# Designing a minibinder against a NUDIX domain-containing protein

The target is a NUDIX domain-containing protein from Eubacteriales.

Target sequence: MEPNIPSPVCRKDGVEIHAAVPKDITEAFSVIAVRENGAWLLVRHSARKTWELPGGHREPDETPLEAACRELYEETGALRFRLCACGCYSVTQGGQTSWGALFLAEAITRGPLPESEIAQVRAFAALPSALTYPTIQPVLHACAEKYLRGGALENAPLFRAPVRKGERP

Starting binder: MRTLLERAREFLHFTMTREERRQLIAYARSRLRASRQGRLSEENRFSFGNLAYLYVGAYLLRTDPRDDRDDDRR

The two are predicted to dock like this:
């Protein structure tokens, strides 16, 4: 019994939340709603004044989960974290549809922010009004909140950041 | 060229200690049991499914003595 794939949970402005991607699709992005000490960590890119959920493009030979772990470290400095998958989303614009993976995480420890395009990581009690993607990210965040309330982080796997000792010159 | 399981083993080697991999296996077994009993929400079933390849990787690693150093590097 494979298609335990429900209809989209939410649809707004070309954004849909799904339980799974279609067959033969691998998400091109991973986005992580990150908890730390009861607040949400959002990031601000150096070229922008707005806030967004941590995340980015999947690299070659990564799964979406591996990309999430890497992006979480790269964009927030998280070194130890719990992480669970929350679903996937699609964005359709101009007849083009792209797919992203959504994760929920709890940052246990963070180190210094590694060198990146991120100028600042900041904790918010609730999403700020100044979001880079104001119609997309509240939908993703609400989905992550549903998983949080459902206990998905309780006993979720604990990861170390995938910082490779000595293999990256 | 690299199988999904080989990728999982390498990833887990760098991201989890042996004890944490054991905990991952226990977590997976608990979630599978709950799923079969209809006790997981749709959201939690989806989340569990995305970890399946890591669970197999962690299981395979626990029987590989050459990969034991993660718990103690000293």
């Amino acid at each position: 019994m494979e298609p335990n794939i429900p209809s989209p949970v939410c649809r707004k402005d070309g954004v849909e939340i799904h339980a799974a991607v279609p067959k033969d699709i691998t998400e091109a992005f991973s986005v992580i709603a990150v908890r730390e000490n009861g607040a949400w960590l959002l990031v601000r890119h150096s070229a922008r004044k707005t806030w967004e959920l941590p995340g980015g493009h999947r690299e070659p030979d990564e799964t979406p989960l591996e990309a999430a772990c890497r992006e979480l470290y790269e964009e927030t400095g998280a070194l130890r974290f719990r992480l669970c998958a929350c679903g996937c989303y699609s964005v359709t614009q101009g007849g083009q549809t792209s797919w992203g993976a959504l994760f929920l995480a709890e940052a246990i420890t963070r180190g210094p922010l590694p060198e990146s395009e991120i100028a600042q990581v900041r904790a918010f009690a609730a999403l700020p009004s100044a979001l880079t993607y104001p119609t997309i990210q509240p939908v993703l965040h609400a989905c992550a909140e549903k998983y949080l309330r459902g206990g998905a982080l309780e006993n979720a796997p604990l990861f170390r950041a995938p910082v490779r000792k000595g293999e990256r010159p | 060229m690299r199988t999904l399981l080989e990728r999982a083993r390498e990833f887990l080697h760098f991201t989890m200690t042996r004890e944490e991999r054991r905990q991952l296996i226990a977590y997976a077994r608990s979630r599978l049991r709950a799923s079969r009993q209809g006790r997981l929400s749709e959201e939690n079933r989806f989340s569990f499914g995305n970890l399946a390849y890591l669970y197999v990787g962690a299981y395979l690693l626990r029987t590989d003595p050459r990969d034991d150093r993660d718990d103690d590097r000293r």

All structures here are computed, and each change's effect is inferred from a model's assessment of the interface, not from measurement.

## The binder's tail and contacts across its helices

Trial 1. What does Arg73Asp do, reversing a charge in the binder's tail that has no lasting contact with the target?

Prediction: Binding is essentially unchanged. Asp73 also stays clear of the target, which probably makes its charge unimportant. The starting design remains the parent, the best design so far.

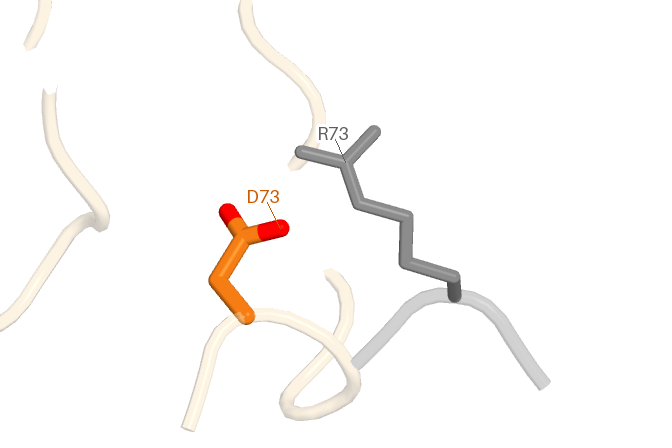
Arg73Asp, with the old binder overlaid on the new pose, the old side chain gray and the new one orange; target residues, blue elsewhere, are too distant to appear. Each close-up shows one of several predicted models, with close polar atoms joined by dashes; only those that persist from model to model count as bonds in the text.

Trial 2. Binder Phe14, in helix 1, rests on target Arg164, and Ser47, in helix 3, on target Ala85. What follows from Phe14Asp+Ser47Phe?

Prediction: Modelled affinity holds about level, and the parent stays. The binder shifts, Asp14 grazes target Ala161 and Val163, and Phe47 finds no steady partner. Neither original contact seems essential.

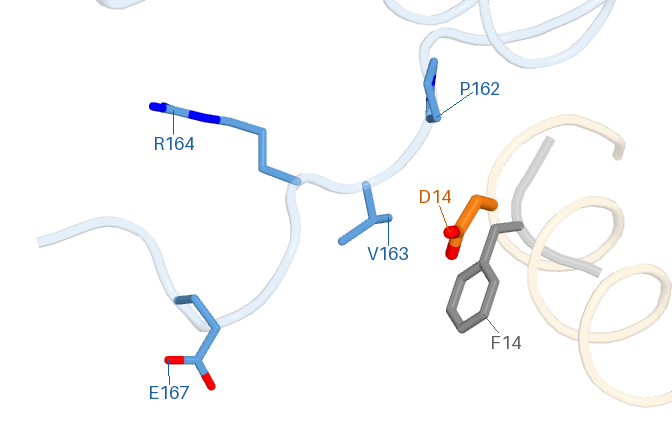
Phe14Asp beside target Pro162, Val163 and Arg164.

Trial 3. Binder Arg7 hydrogen-bonds to the backbone of target Asp61 and pairs with Glu66, while binder Glu20 forms salt bridges with target Arg80 and Arg160. How does Arg7Lys+Glu20Gln fare?

Prediction: The variant is far less likely to bind, by the model, which cannot place it reliably. Lysine offers fewer hydrogen bonds than arginine, and glutamine lacks glutamate's charge; either could be responsible.

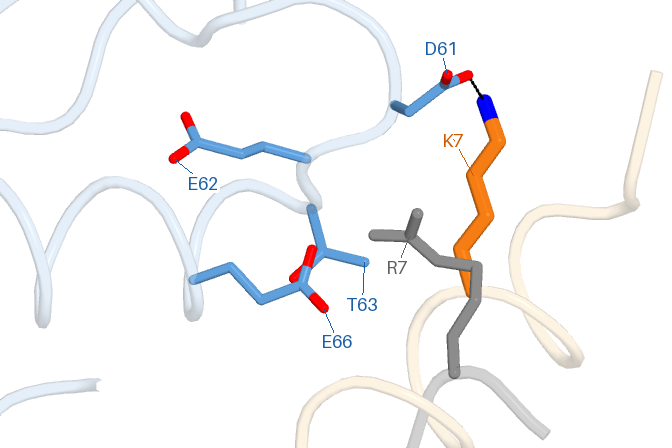
Arg7Lys near target Asp61, Thr63 and Glu66.

Trial 4. Binder Met16, in a loop, lies against target Phe159, and Phe46 covers target Ala19, Ala20, Cys86 and Gly87. What about Met16Trp+Phe46Leu?

Prediction: Expected affinity falls steeply, and no dependable pose emerges. Tryptophan may crowd the loop, or leucine may cover the target's strand less well than a flat ring.

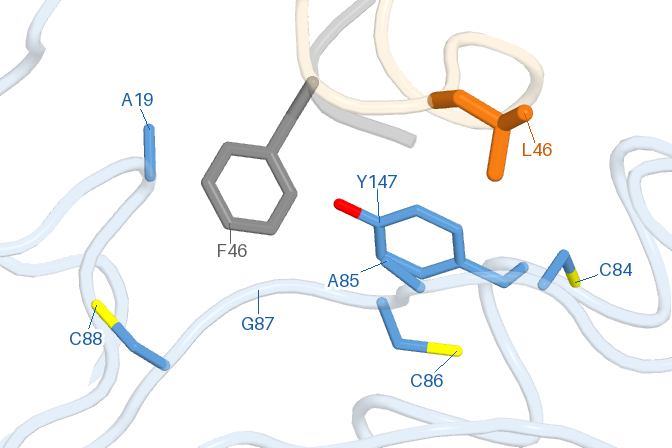
Phe46Leu, overlaid on the parent's pose, by target Ala19, Cys86 and Gly87.

## The central patch and the target's arginines

Trial 5. In helix 3, binder Gly49 has no regular partner, and Leu51 meets target Leu65 and Pro157. What happens with Gly49Tyr+Leu51Phe?

Prediction: This is a better predicted binder and becomes the parent. Phe51 keeps both contacts and adds target Leu83, Cys84 and Phe159, suggesting that the ring fills this hydrophobic patch more fully. Tyr49 makes no steady contact, but replacing glycine could stabilize the helix, so the credit cannot be assigned.

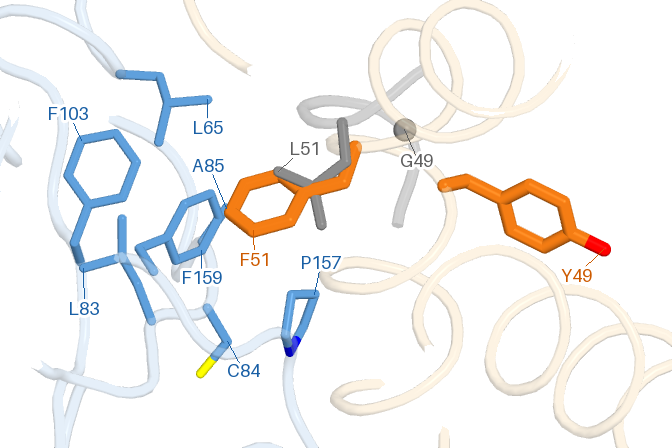
Leu51Phe and Gly49Tyr, with target Leu65, Leu83, Cys84, Pro157 and Phe159.

Trial 6. Binder Glu20, in helix 2, pairs with target Arg80 and Arg160. What does the one-carbon shortening Glu20Asp do?

Prediction: It is predicted to boost binding greatly, and it is carried forward. Asp20 pairs with Arg80 alone, while the backbones of binder His13 and Phe14 gain hydrogen bonds to target Arg160, and binder Arg31 gains one to the backbone of target Glu154. The shorter acid may let neighboring segments settle better while keeping the charge.

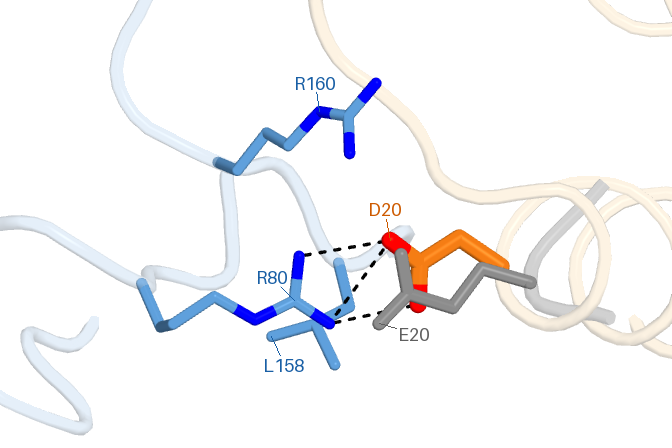
Glu20Asp with target Arg80, Leu158 and Arg160.

Trial 7. Binder Phe46 now touches target Ala19, Cys86, Gly87 and Tyr147, and Asn50 touches target Ala85. Where does Phe46Tyr+Asn50Ile lead?

Prediction: Computed affinity rises, giving a new parent. In a shifted pose, Tyr46 lies across target Val21, Ala85, Gly87 and Cys88 and hydrogen-bonds to target Glu27. Ile50 reaches target Pro64, Leu65, Ala85 and Phe103. A hydroxyl facing an acid and a hydrocarbon facing nonpolar residues both make chemical sense, and together they seem to outweigh the loss of two hydrogen bonds gained in trial 6.

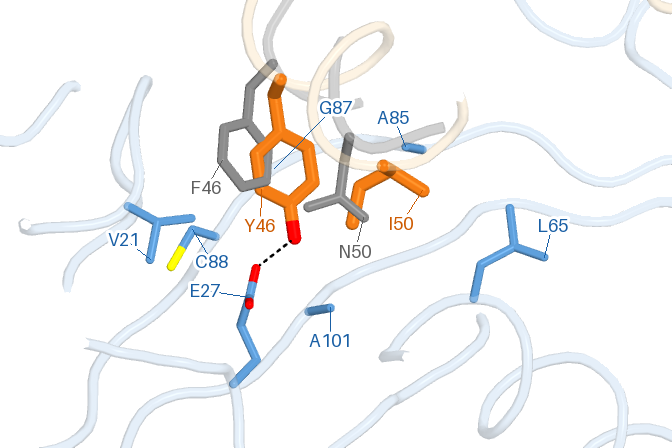
Phe46Tyr and Asn50Ile, with the old binder overlaid on the new pose, near target Val21, Glu27, Leu65 and Ala85.

## The edges of the patch

Trial 8. Binder Thr17, in the loop before helix 2, only brushes target Arg160. How does Thr17Leu compare?

Prediction: It is a much poorer predicted binder, with no trustworthy placement, and is dropped. So light a contact does not explain this. Threonine often caps the start of a helix with its hydroxyl, a role leucine could not fill.

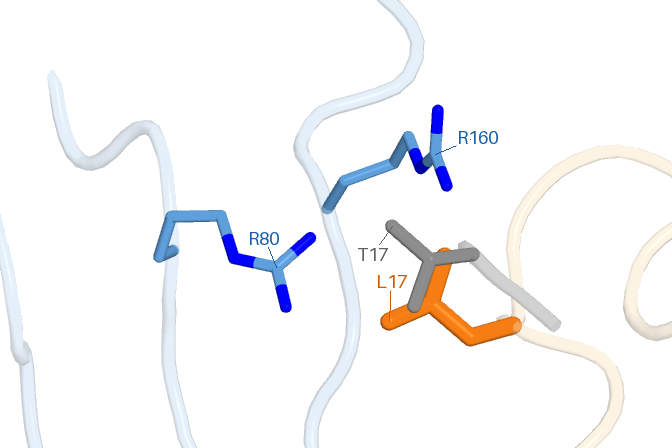
Thr17Leu near target Arg80 and Arg160.

Trial 9. Binder Tyr53 lies against target Thr63 and Glu66 and hydrogen-bonds to both. With that acid nearby, what does Tyr53Lys do?

Prediction: Binding becomes less likely, by the model. Lys53 makes no lasting contact, the binder moves, and Tyr46 loses its bond to target Glu27. A flexible positive charge appears to be no replacement for a ring that both packs and bonds.

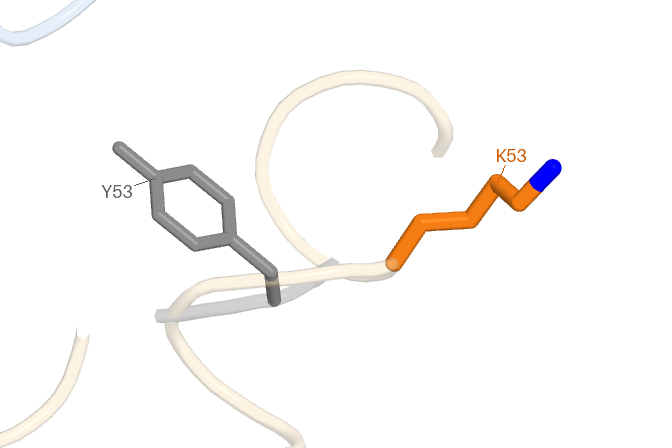
Tyr53Lys, with the old binder overlaid on the new pose and no target residue near enough to draw.

Trial 10. Binder Tyr27, in helix 2, spans target Asn155, Ala156 and Pro157, while Arg45 skims target Ala20. What comes of Tyr27Glu+Arg45Leu?

Prediction: The pair is predicted to diminish binding sharply. The pose shifts, the new glutamate touches only target Asn155, and Leu45 has no steady partner. Losing the ring against proline is a plausible cause, though the second substitution may contribute.

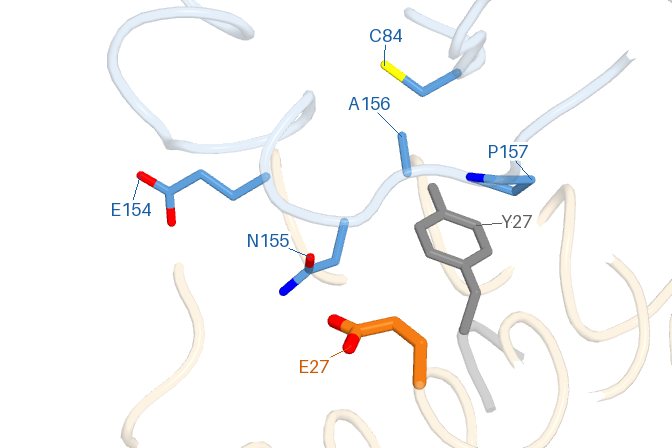
Tyr27Glu beside target Asn155, Ala156 and Pro157.

## The face of helix 3

Trial 11. Binder Tyr46 covers the target strand around Gly87 and bonds to target Glu27; Ile50 sits among target Pro64, Leu65, Ala85 and Phe103. What is the effect of Tyr46Arg+Ile50Asn?

Prediction: Modelled affinity falls. With the binder displaced, Arg46 packs only against target Ala19, and Asn50 scarcely reaches Ala85 and Gly87. These polar side chains probably suit the largely nonpolar surface less well.

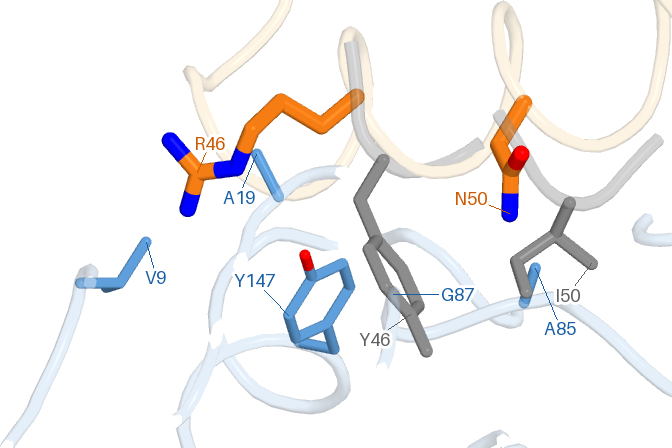
Tyr46Arg and Ile50Asn, with the old binder overlaid on the new pose, near target Ala19, Ala85 and Gly87.

Trial 12. Binder Glu43 leans on target Tyr147. What happens when Glu43Ala trims it to a methyl group?

Prediction: The design is much less likely to bind, by the model, and its position becomes uncertain. One packing contact hardly accounts for this; glutamate's length or charge may help orient the helix.

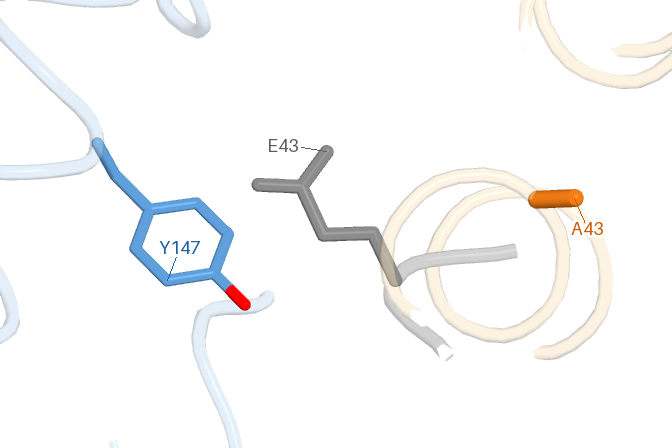
Glu43Ala, overlaid on the parent's pose, beside target Tyr147.

Trial 13. Binder Tyr27 lies along target Asn155 to Pro157, and Ile50 meets target Pro64, Leu65, Ala85 and Phe103. How do the smaller nonpolar side chains of Tyr27Ile+Ile50Val perform?

Prediction: Expected affinity drops a long way. In an altered pose, Ile27 retains only target Asn155 and Val50 only Ala85. Reach and shape seem to matter as well as hydrophobicity, although the two effects are not separated.

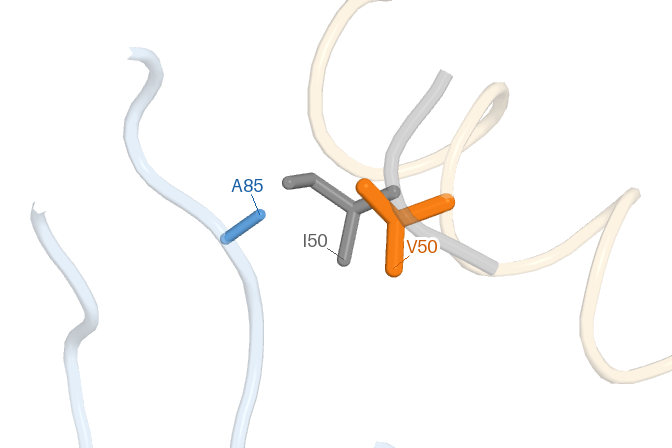
Ile50Val, with the old binder overlaid on the new pose, next to target Ala85.

## The rim and the target's C-terminal loop

Trial 14. Binder Phe14 rests on target Arg164, and Glu42 lightly touches target Ala19. What does Phe14Arg+Glu42Asp bring?

Prediction: The variant is more likely to bind, by the model, and takes over as parent. Arg14 hydrogen-bonds to the backbone of target Pro162 and Asp42 settles against Ala19, while binder Tyr46 and Tyr49 lose contact with target Val21. Arginine's long hydrogen-bond donor may suit the loop's backbone, but either substitution could supply the gain.

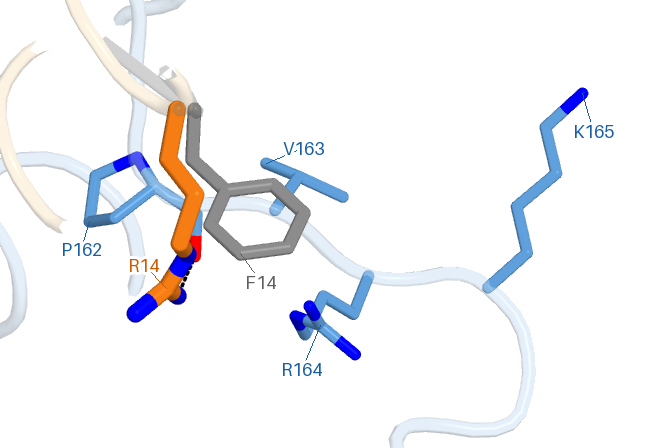
Phe14Arg by target Pro162, Val163 and Arg164.

Trial 15. Binder Tyr27 still spans target Asn155 to Pro157, and Ser47 just reaches target Ala85. What about enlarging both with Tyr27Trp+Ser47Asn?

Prediction: The result is a poorer predicted binder. Asn47 gains packing on target Cys84 and Ala85 and a hydrogen bond to the latter's backbone, but Trp27 keeps only Pro157, and binder Tyr46 and Ile50 each lose a partner. Tyrosine's shape may fit this loop best, though its replacements were always accompanied by another change.

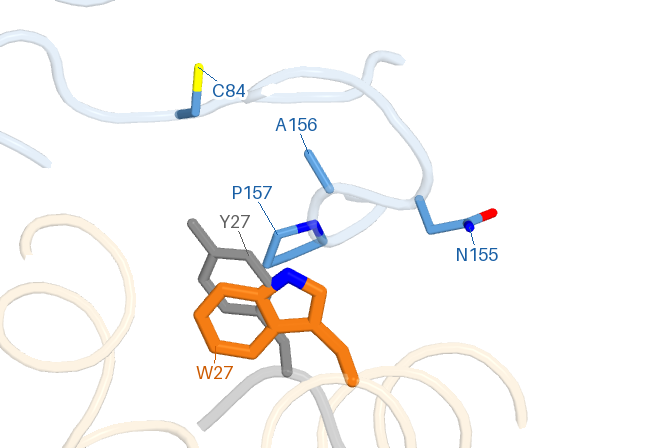
Tyr27Trp with target Asn155, Ala156 and Pro157.

Trial 16. Binder Leu24, in helix 2, also presses on target Pro157. What does Leu24Phe do there?

Prediction: Computed affinity falls sharply, so the parent stands. Phe24 still touches Pro157, but binder Tyr46 loses target Glu27 and Cys88, and Ile50 loses target Leu65. The extra bulk may disturb how helix 3 sits.

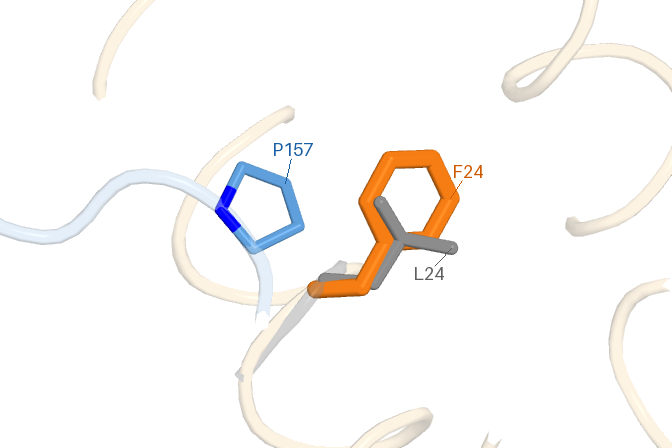
Leu24Phe against target Pro157.

## What this target wants from a binder

The best design comes from trial 14 and carries Phe14Arg+Glu20Asp+Glu42Asp+Phe46Tyr+Gly49Tyr+Asn50Ile+Leu51Phe. It is a far better predicted binder than the start, with a confidently modelled interface.

Final binder: MRTLLERAREFLHRTMTREDRRQLIAYARSRLRASRQGRLSDENRYSFYIFAYLYVGAYLLRTDPRDDRDDDRR

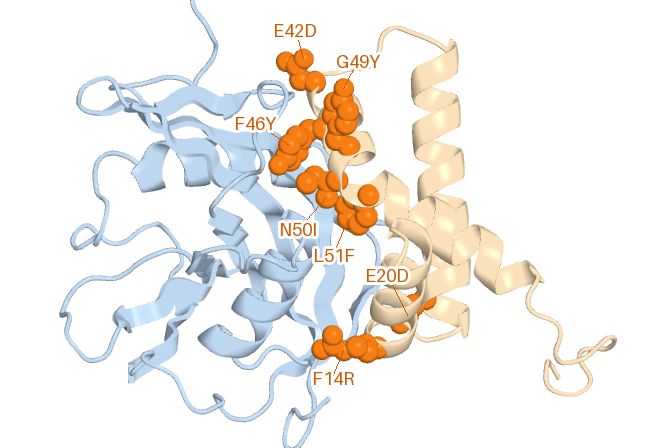
The final complex, with the target pale blue, the binder pale orange and the side chains changed from the start as orange spheres.

The predictions favor a nonpolar center, with binder Ile50 and Phe51 on the patch around target Leu65, Cys84, Ala85 and Phe159. Binder Phe11, Met16 and Leu54 add packing nearby, while Leu24 and Tyr27 cover target Pro157.

Around that center, they favor tyrosines that both pack and hydrogen-bond: binder Tyr46 toward target Glu27, and Tyr53 toward target Thr63 and Glu66. Position 20 prefers a short acid facing target Arg80, the clearest gain from a single substitution. Binder Arg7, paired with target Glu66, and Arg14, bonded to the backbone of target Pro162, belong to the favored design, though neither was tested alone.

The predictions argue against leucine at binder position 17, phenylalanine at 24, alanine at 43 and lysine at 53. Less directly, they discourage replacing Tyr27, removing the charge at 20 or the ring at 46, and making position 50 smaller or polar.